Biochemist: The site has a glutamate on a loop, ringed by aromatic side chains from the antibody's light chain. The target is a DUF6894 domain-containing protein from Alphaproteobacteria, or possibly one domain of it: MPKYFIDVAEGTHFIEDEVGTILPDRESGRQVALQSLSDMIKEDLPTGENQTFIATVRDEQGEESYCAKITLSARSSTPLA

The starting antibody Fv is: VH: DVQLQESGPGLVKPSQSLSLTCTVTGYSIKRLAYLNWIRQFPGNKLEWMGYIDLADNTYYNPSLKSRISITRDTSKNQFFLQLNSVTTEDTATYYCAIKRFGRDYWGQGTLVTVSA VL: DIVLTQSPTIMSVSPGEKVTLTCSASSSGNSKFFYWYQQKPGSSPKVWIYSASNLASGVPARFSGSGSGTSYSLTISSMEAEDAASYFCLQYKDNIYTFGGGTKLELK

Predicted complex (target, then binder):
Amino acid sequence: MPKYFIDVAEGTHFIEDEVGTILPDRESGRQVALQSLSDMIKEDLPTGENQTFIATVRDEQGEESYCAKITLSARSSTPLA
Amino acid sequence: DVQLQESGPGLVKPSQSLSLTCTVTGYSIKRLAYLNWIRQFPGNKLEWMGYIDLADNTYYNPSLKSRISITRDTSKNQFFLQLNSVTTEDTATYYCAIKRFGRDYWGQGTLVTVSA
Amino acid sequence: DIVLTQSPTIMSVSPGEKVTLTCSASSSGNSKFFYWYQQKPGSSPKVWIYSASNLASGVPARFSGSGSGTSYSLTISSMEAEDAASYFCLQYKDNIYTFGGGTKLELK
Repeated sequence: MPKYFIDVAEGTHFIEDEVGTILPDRESGRQVALQSLSDMIKEDLPTGENQTFIATVRDEQGEESYCAKITLSARSSTPLA
Repeated sequence: DVQLQESGPGLVKPSQSLSLTCTVTGYSIKRLAYLNWIRQFPGNKLEWMGYIDLADNTYYNPSLKSRISITRDTSKNQFFLQLNSVTTEDTATYYCAIKRFGRDYWGQGTLVTVSA
Repeated sequence: DIVLTQSPTIMSVSPGEKVTLTCSASSSGNSKFFYWYQQKPGSSPKVWIYSASNLASGVPARFSGSGSGTSYSLTISSMEAEDAASYFCLQYKDNIYTFGGGTKLELK
């Protein structure tokens, strides 16, 4: 079964997956990457109005097989008097 | 918030097995994480013992490889340490820890004393 | 297997002084997978610096980390009372995590 590495980034903070995980296929790697993005946002609520979250799946040769990006664009509205 | 709690016997006799449970709340261990056991000896030295991942792959410190087993039960959101054939040199505070996304979550630790 | 040696074992430092803690490895490792942990009495270790030089969330800016290969250091630009703790280095290499022996940093 192949080994996949799930690297994550939030803005300029990049965290390379040092250990990796043996998964049955590339679809499993894709699902893990997407779940990781949702978990990151849930656990580390954005403090800015523009935030980018990236999850990248690498194989043992260092080749990227999947990359997912979530971009938050938000603004505050001024209340009416 | 993610919280970890170690539990198990605080006293084990030499030649027996040490068994500990880590109960996790606030995070599903079915998700991507590296589920670790670490121990701290009298005198403060730390030793990584091993981990298990979301696919039940295990990796162990070679010094413990013949004696250690790490397993998990995703229905209870728990993972376990078994250390066989213990001696007084296995007396330590045992921690469970989760490593994910550059963050660590540690239990408070549980002291296990191995003595006759 | 890699061995991490930390020196000094104990260091006493006055408030405001610069502190440098060192960690030496018996063989070269990847600095991306090198960490510093802080531990206060009665508490579990906390990751303090990851990838040799990146501060963990909430770590004061007076801390910095440097190094690669076989030589790493943790620096505190100006010692504060709250920095008194034990510090451990950690390296991941060849599917194994290895801790250094630790340095206890005390406030003089």

Structural biologist: That glutamate is E18. Unprefixed residues are the target's, H: and L: mark the heavy and light chains, and numbering runs sequentially along each. All structures and outcomes here are model predictions, plausible but experimentally unconfirmed.

Biochemist: The first trial is L:I96Y, in CDR-L3. What does the isoleucine touch?

Structural biologist: Nothing on the target consistently, and predicted binding is essentially unchanged. The tyrosine finds no steady partner either, so we keep the starting design.

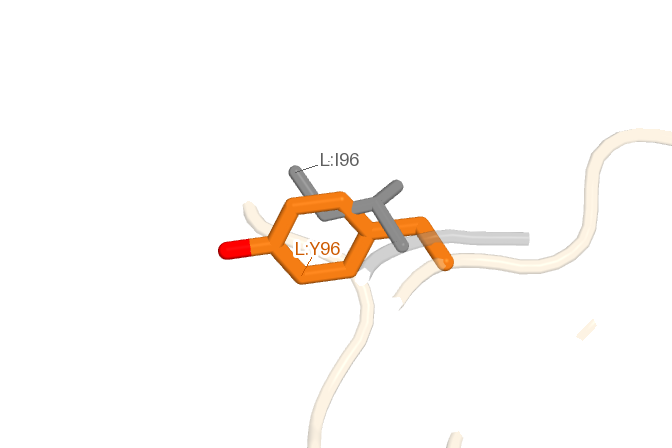
L:I96Y, with no target residue in range; close-ups show the old side chain gray, the new one orange and target residues blue. Dashes in these pictures mark polar contacts in a single prediction; the text counts only contacts that most of the models share.

Biochemist: L:F33 in CDR-L1 rests against E16 and E18. What about L:F33H?

Structural biologist: It is a better predicted binder and becomes the current lead. Histidine keeps the E18 contact but not E16, while H:Y105 gains a hydrogen bond to E43. A smaller, polar ring may suit these acidic neighbors.

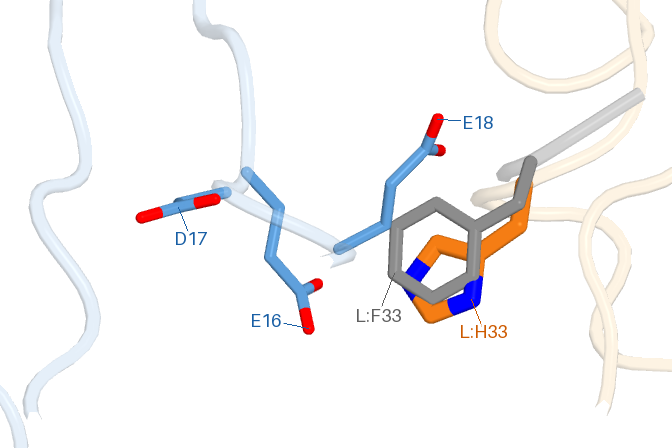
L:F33H beside E16, D17 and E18.

Biochemist: And L:H33Y, replacing that histidine against E18?

Structural biologist: That is predicted to impair binding. Tyrosine still touches E18 and hydrogen-bonds to E16, but H:Y34 loses its packing against G20. The contacts offer no clear explanation.

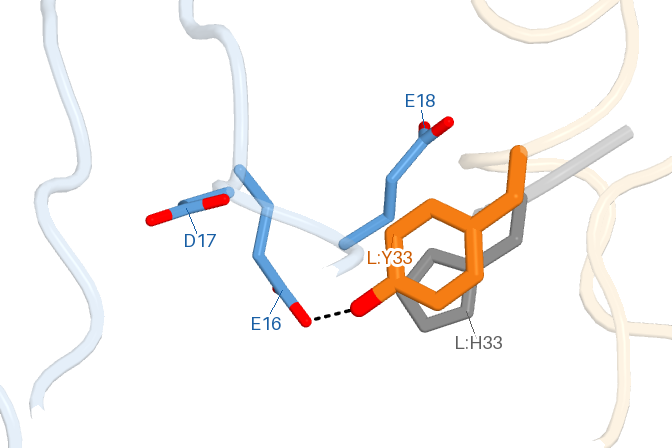
L:H33Y with E16, D17 and E18.

Biochemist: In CDR-H1, H:Y27 lies against D39. What does H:Y27D do?

Structural biologist: It gives a far poorer predicted binder, which the model cannot place reliably. Losing the ring and putting a negative charge near D39 could both contribute.

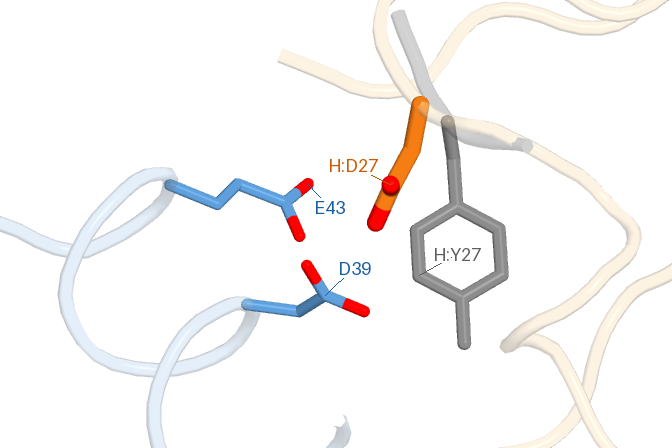
H:Y27D overlaid on the earlier design's pose, near D39 and E43.

Biochemist: H:G102 in CDR-H3 only grazes I15. How does H:G102S fare?

Structural biologist: The substitution is predicted to impair binding. Serine makes no more of I15, and although H:N57 gains packing against I22, H:Y34 loses it with G20 and H:F101 with D39. Perhaps the loop needs glycine's flexibility.

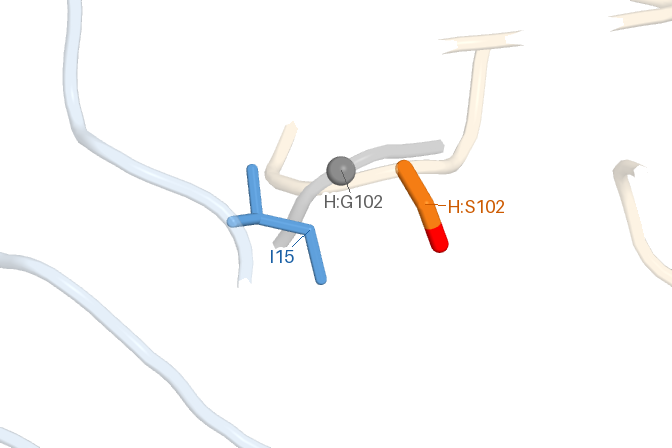
H:G102S next to I15.

Biochemist: Take H:L32F, in CDR-H1, where leucine contacts I6 on a strand and V32 on a helix.

Structural biologist: This is predicted to improve binding, so it joins L:F33H in the current lead. Phenylalanine keeps the same partners and probably fills the hydrophobic space between them more fully. Elsewhere, L:H33 gains a hydrogen bond to E16.

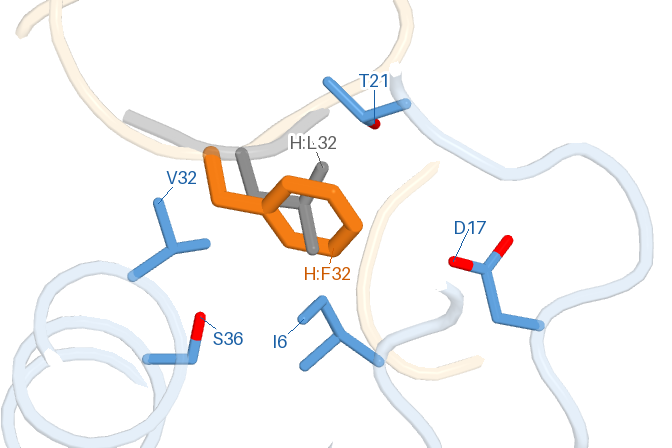
H:L32F among I6, D17, T21, V32 and S36.

Biochemist: So L:H33 now bonds to E16 and touches E18. What does L:H33Y do in this background?

Structural biologist: Predicted binding stays about level, and histidine remains. Tyrosine also bonds to E16 and lies against both glutamates. Its earlier penalty seems to depend on context, but it beats histidine in neither trial.

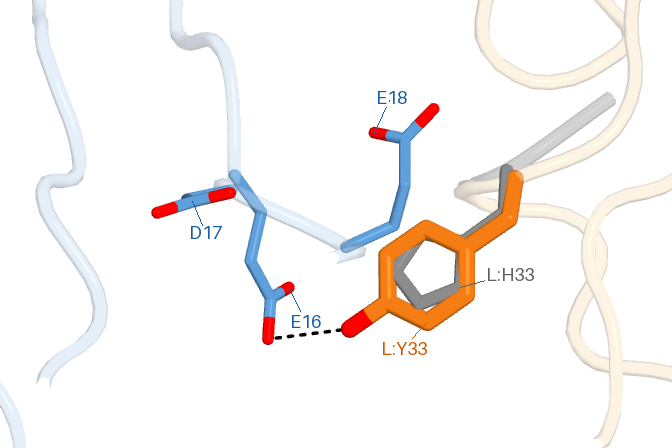
L:H33Y in the H:F32 background, with E16, D17 and E18.

Biochemist: H:N57 in CDR-H2 sits against I22 and hydrogen-bonds to its backbone. What happens with H:N57Q?

Structural biologist: We get a much poorer predicted binder. Glutamine loses the bond and hardly reaches I22. The extra methylene probably puts the amide out of register with the backbone.

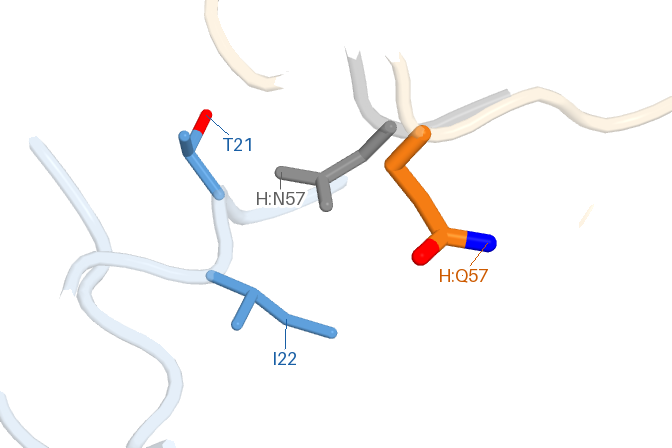
H:N57Q near T21 and I22.

Biochemist: And H:N57D, at the same contact with I22?

Structural biologist: It too is predicted to impair binding severely. The antibody adopts another pose, with the aspartate forming a salt bridge to K69. Aspartate has asparagine's size but lacks its hydrogen-bond donor, so length and chemistry both appear to matter.

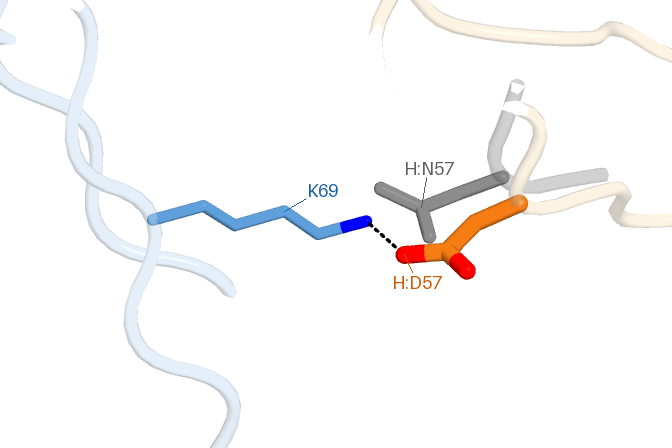
H:N57D near K69, with the old binder overlaid on the new pose.

Biochemist: H:Y34 in CDR-H1 hydrogen-bonds to D17, T21 and the G20 backbone, and presses against D17, V19 and G20. What about H:Y34F?

Structural biologist: Removing the hydroxyl makes a far poorer predicted binder. Phenylalanine retains only V19, and other contacts go too, including the salt bridge from H:R100 to D39. The hydroxyl likely anchors this target loop.

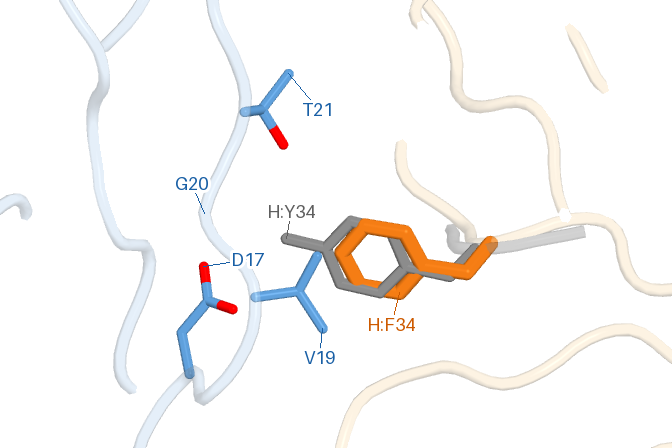
H:Y34F with D17, V19, G20 and T21.

Biochemist: What of H:D53H, in CDR-H2, where aspartate just brushes G20, T21 and I22?

Structural biologist: It is predicted to impair binding greatly, and no dependable pose emerges. Light contact need not mean spare room: a ring may crowd the loop.

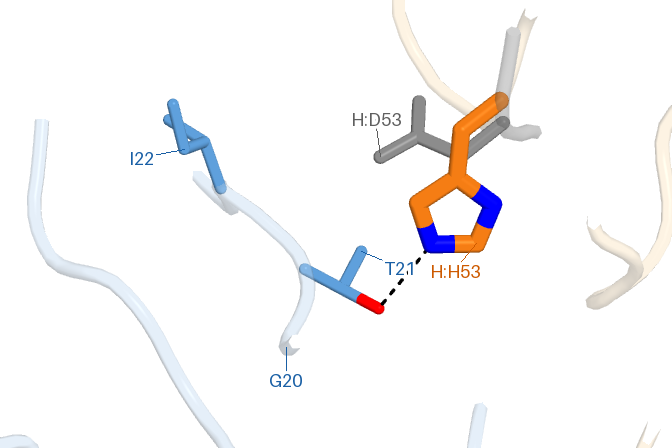
H:D53H beside G20, T21 and I22.

Biochemist: L:Y35 in CDR-L1 touches E18 and hydrogen-bonds to it. How does L:Y35F compare?

Structural biologist: It is neither a better nor a poorer predicted binder, and the current lead stands. The ring stays against E18 without the bond. This hydroxyl seems dispensable, perhaps because L:Y97 also bonds to E18.

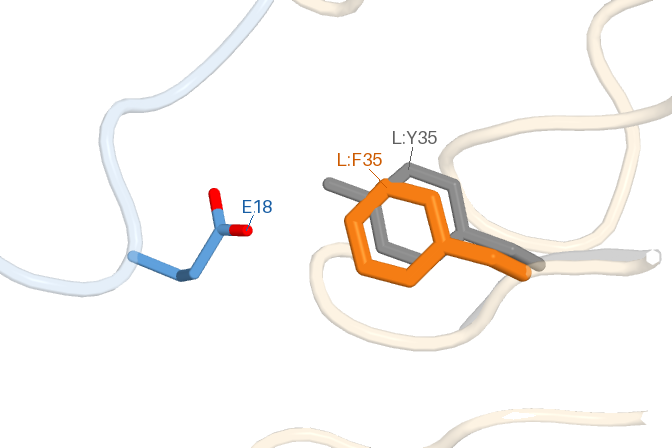
L:Y35F against E18.

Biochemist: Besides that bond, L:Y97 in CDR-L3 lies against E18 and V19. What does L:Y97R do?

Structural biologist: Predicted binding hardly moves, so tyrosine stays. Arginine forms a salt bridge with E18 but gives up the ring's packing, and H:R100 loses its bridge to D39. Gains and losses may cancel.

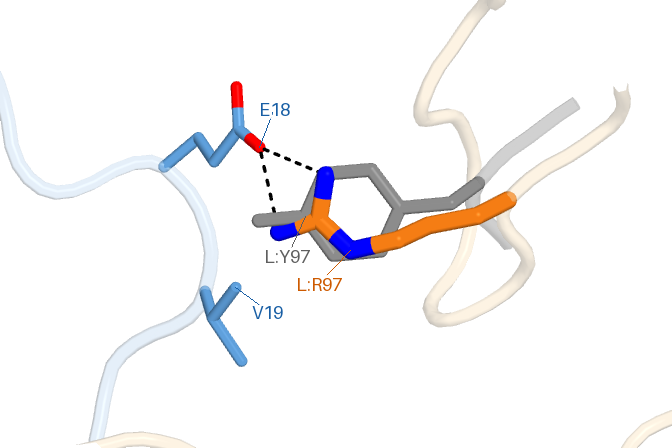
L:Y97R with E18 and V19.

Biochemist: Back to H:F32, against I6 and V32. What about H:F32Y?

Structural biologist: Tyrosine makes a poorer predicted binder. It keeps those partners, reaches T21 and hydrogen-bonds to D17, but H:Y34 loses its packing against D17 and G20. The added hydroxyl may intrude on that neighbor's site.

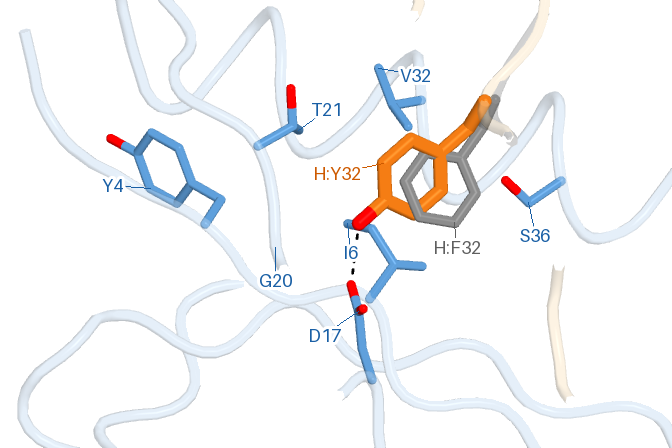
H:F32Y among Y4, I6, D17, G20, T21, V32 and S36.

Biochemist: H:F101 in CDR-H3 nestles against V8, S36, D39 and M40. And H:F101N?

Structural biologist: That substitution is predicted to impair binding. Asparagine keeps V8 and bonds to the I6 backbone, but loses the helix contacts. A small amide probably cannot replace a ring bridging strand and helix.

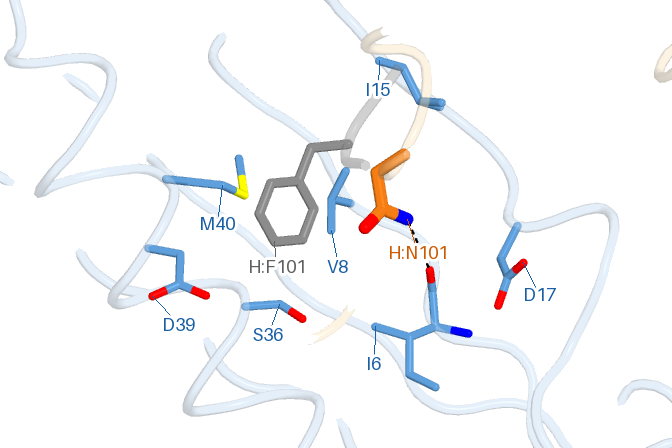
H:F101N among I6, V8, I15, D17, S36, D39 and M40.

Biochemist: How about H:Y51M, in CDR-H2, where tyrosine leans on V19?

Structural biologist: Methionine gives a better predicted binder and is carried into the current lead. It still touches V19, while H:Y59 now does too and H:L54 settles against T21 and V32, although H:R100 loses its bridge to D39. A slimmer, flexible side chain may let the loop seat more closely.

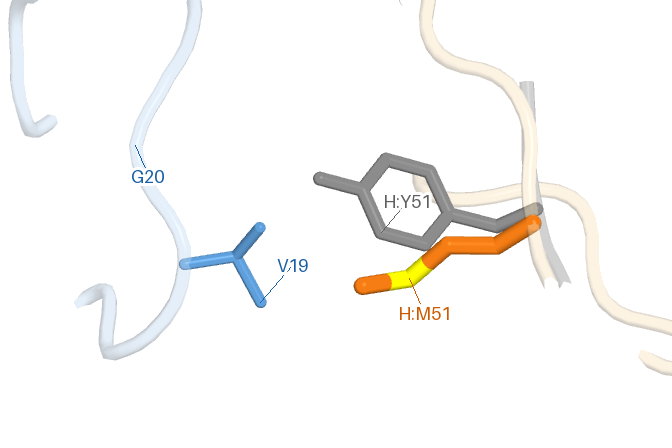
H:Y51M near V19 and G20.

Biochemist: H:D53 now rests on T21. What does H:D53Q do?

Structural biologist: It is predicted to impair binding. Glutamine keeps T21 and bonds to the backbone of G20 and I22, but H:N57 loses its own bond to I22, and H:Y59 leaves V19. As with histidine, a larger residue seems to fit badly here.

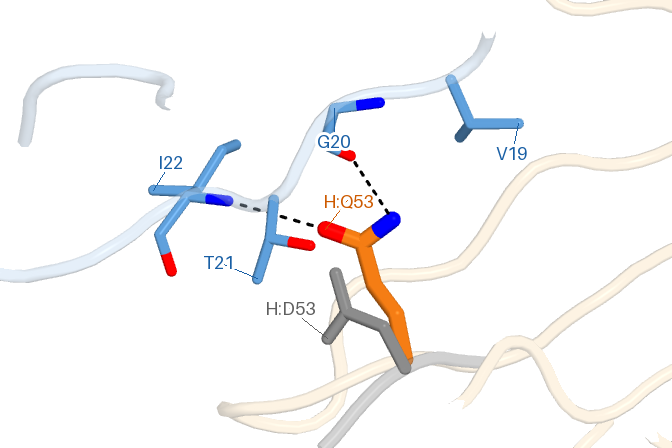
H:D53Q beside V19, G20, T21 and I22.

Biochemist: L:A52 in CDR-L2 has no stable target contact. What about L:A52T?

Structural biologist: Predicted binding is much the same, so alanine stays. Threonine makes no lasting contact either, and nearby L:Y50 loses a hydrogen bond to H13 at no evident cost.

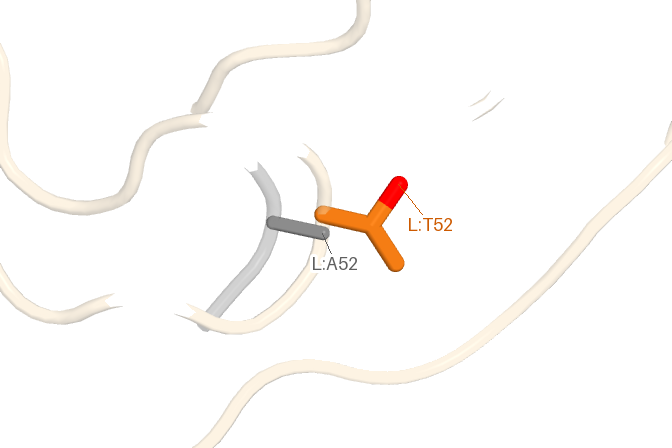
L:A52T, with no target residue close enough to draw.

Biochemist: Which design comes out best overall?

Structural biologist: The one combining L:F33H, H:L32F and H:Y51M. It is a far better predicted binder than the start, with a confidently modelled interface: VH: DVQLQESGPGLVKPSQSLSLTCTVTGYSIKRFAYLNWIRQFPGNKLEWMGMIDLADNTYYNPSLKSRISITRDTSKNQFFLQLNSVTTEDTATYYCAIKRFGRDYWGQGTLVTVSA VL: DIVLTQSPTIMSVSPGEKVTLTCSASSSGNSKHFYWYQQKPGSSPKVWIYSASNLASGVPARFSGSGSGTSYSLTISSMEAEDAASYFCLQYKDNIYTFGGGTKLELK

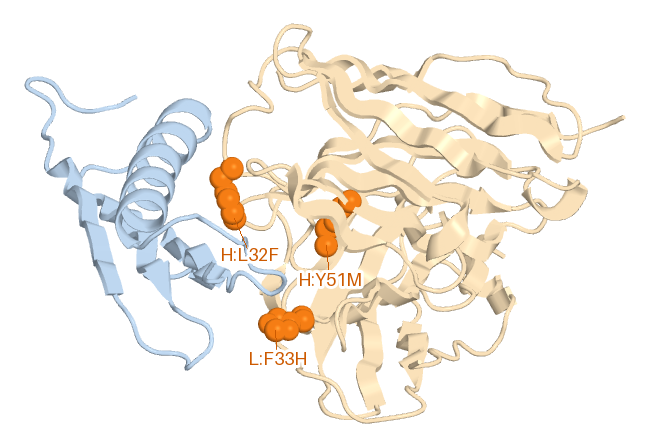
The final complex, target pale blue and binder pale orange, with side chains that differ from the start as orange spheres.

Biochemist: So what does this target want from a binder?

Structural biologist: The predictions favor precise hydrogen bonds to the loop from D17 to I22: tyrosine at H:34 and asparagine at H:57, with a compact aspartate at H:53. Alongside, they favor hydrophobic side chains: phenylalanine at H:32 against I6 and V32, phenylalanine at H:101 against V8 and M40, and methionine at H:51 against V19. H:Y27 and H:G102 are best retained.

On the acidic rim, the model pairs H:R31 with D39, H:R100 with E43, H:R103 with D44 and L:K32 with E16, though no trial replaces these basic residues. Histidine is favored over phenylalanine at L:33, while E18's partners L:Y35 and L:Y97 each tolerate the change tried.

The predictions argue against new negative charges at H:27 or H:57, extra bulk at H:53 or H:57, and new hydrogen bonds that come at the expense of a neighbor's established contacts.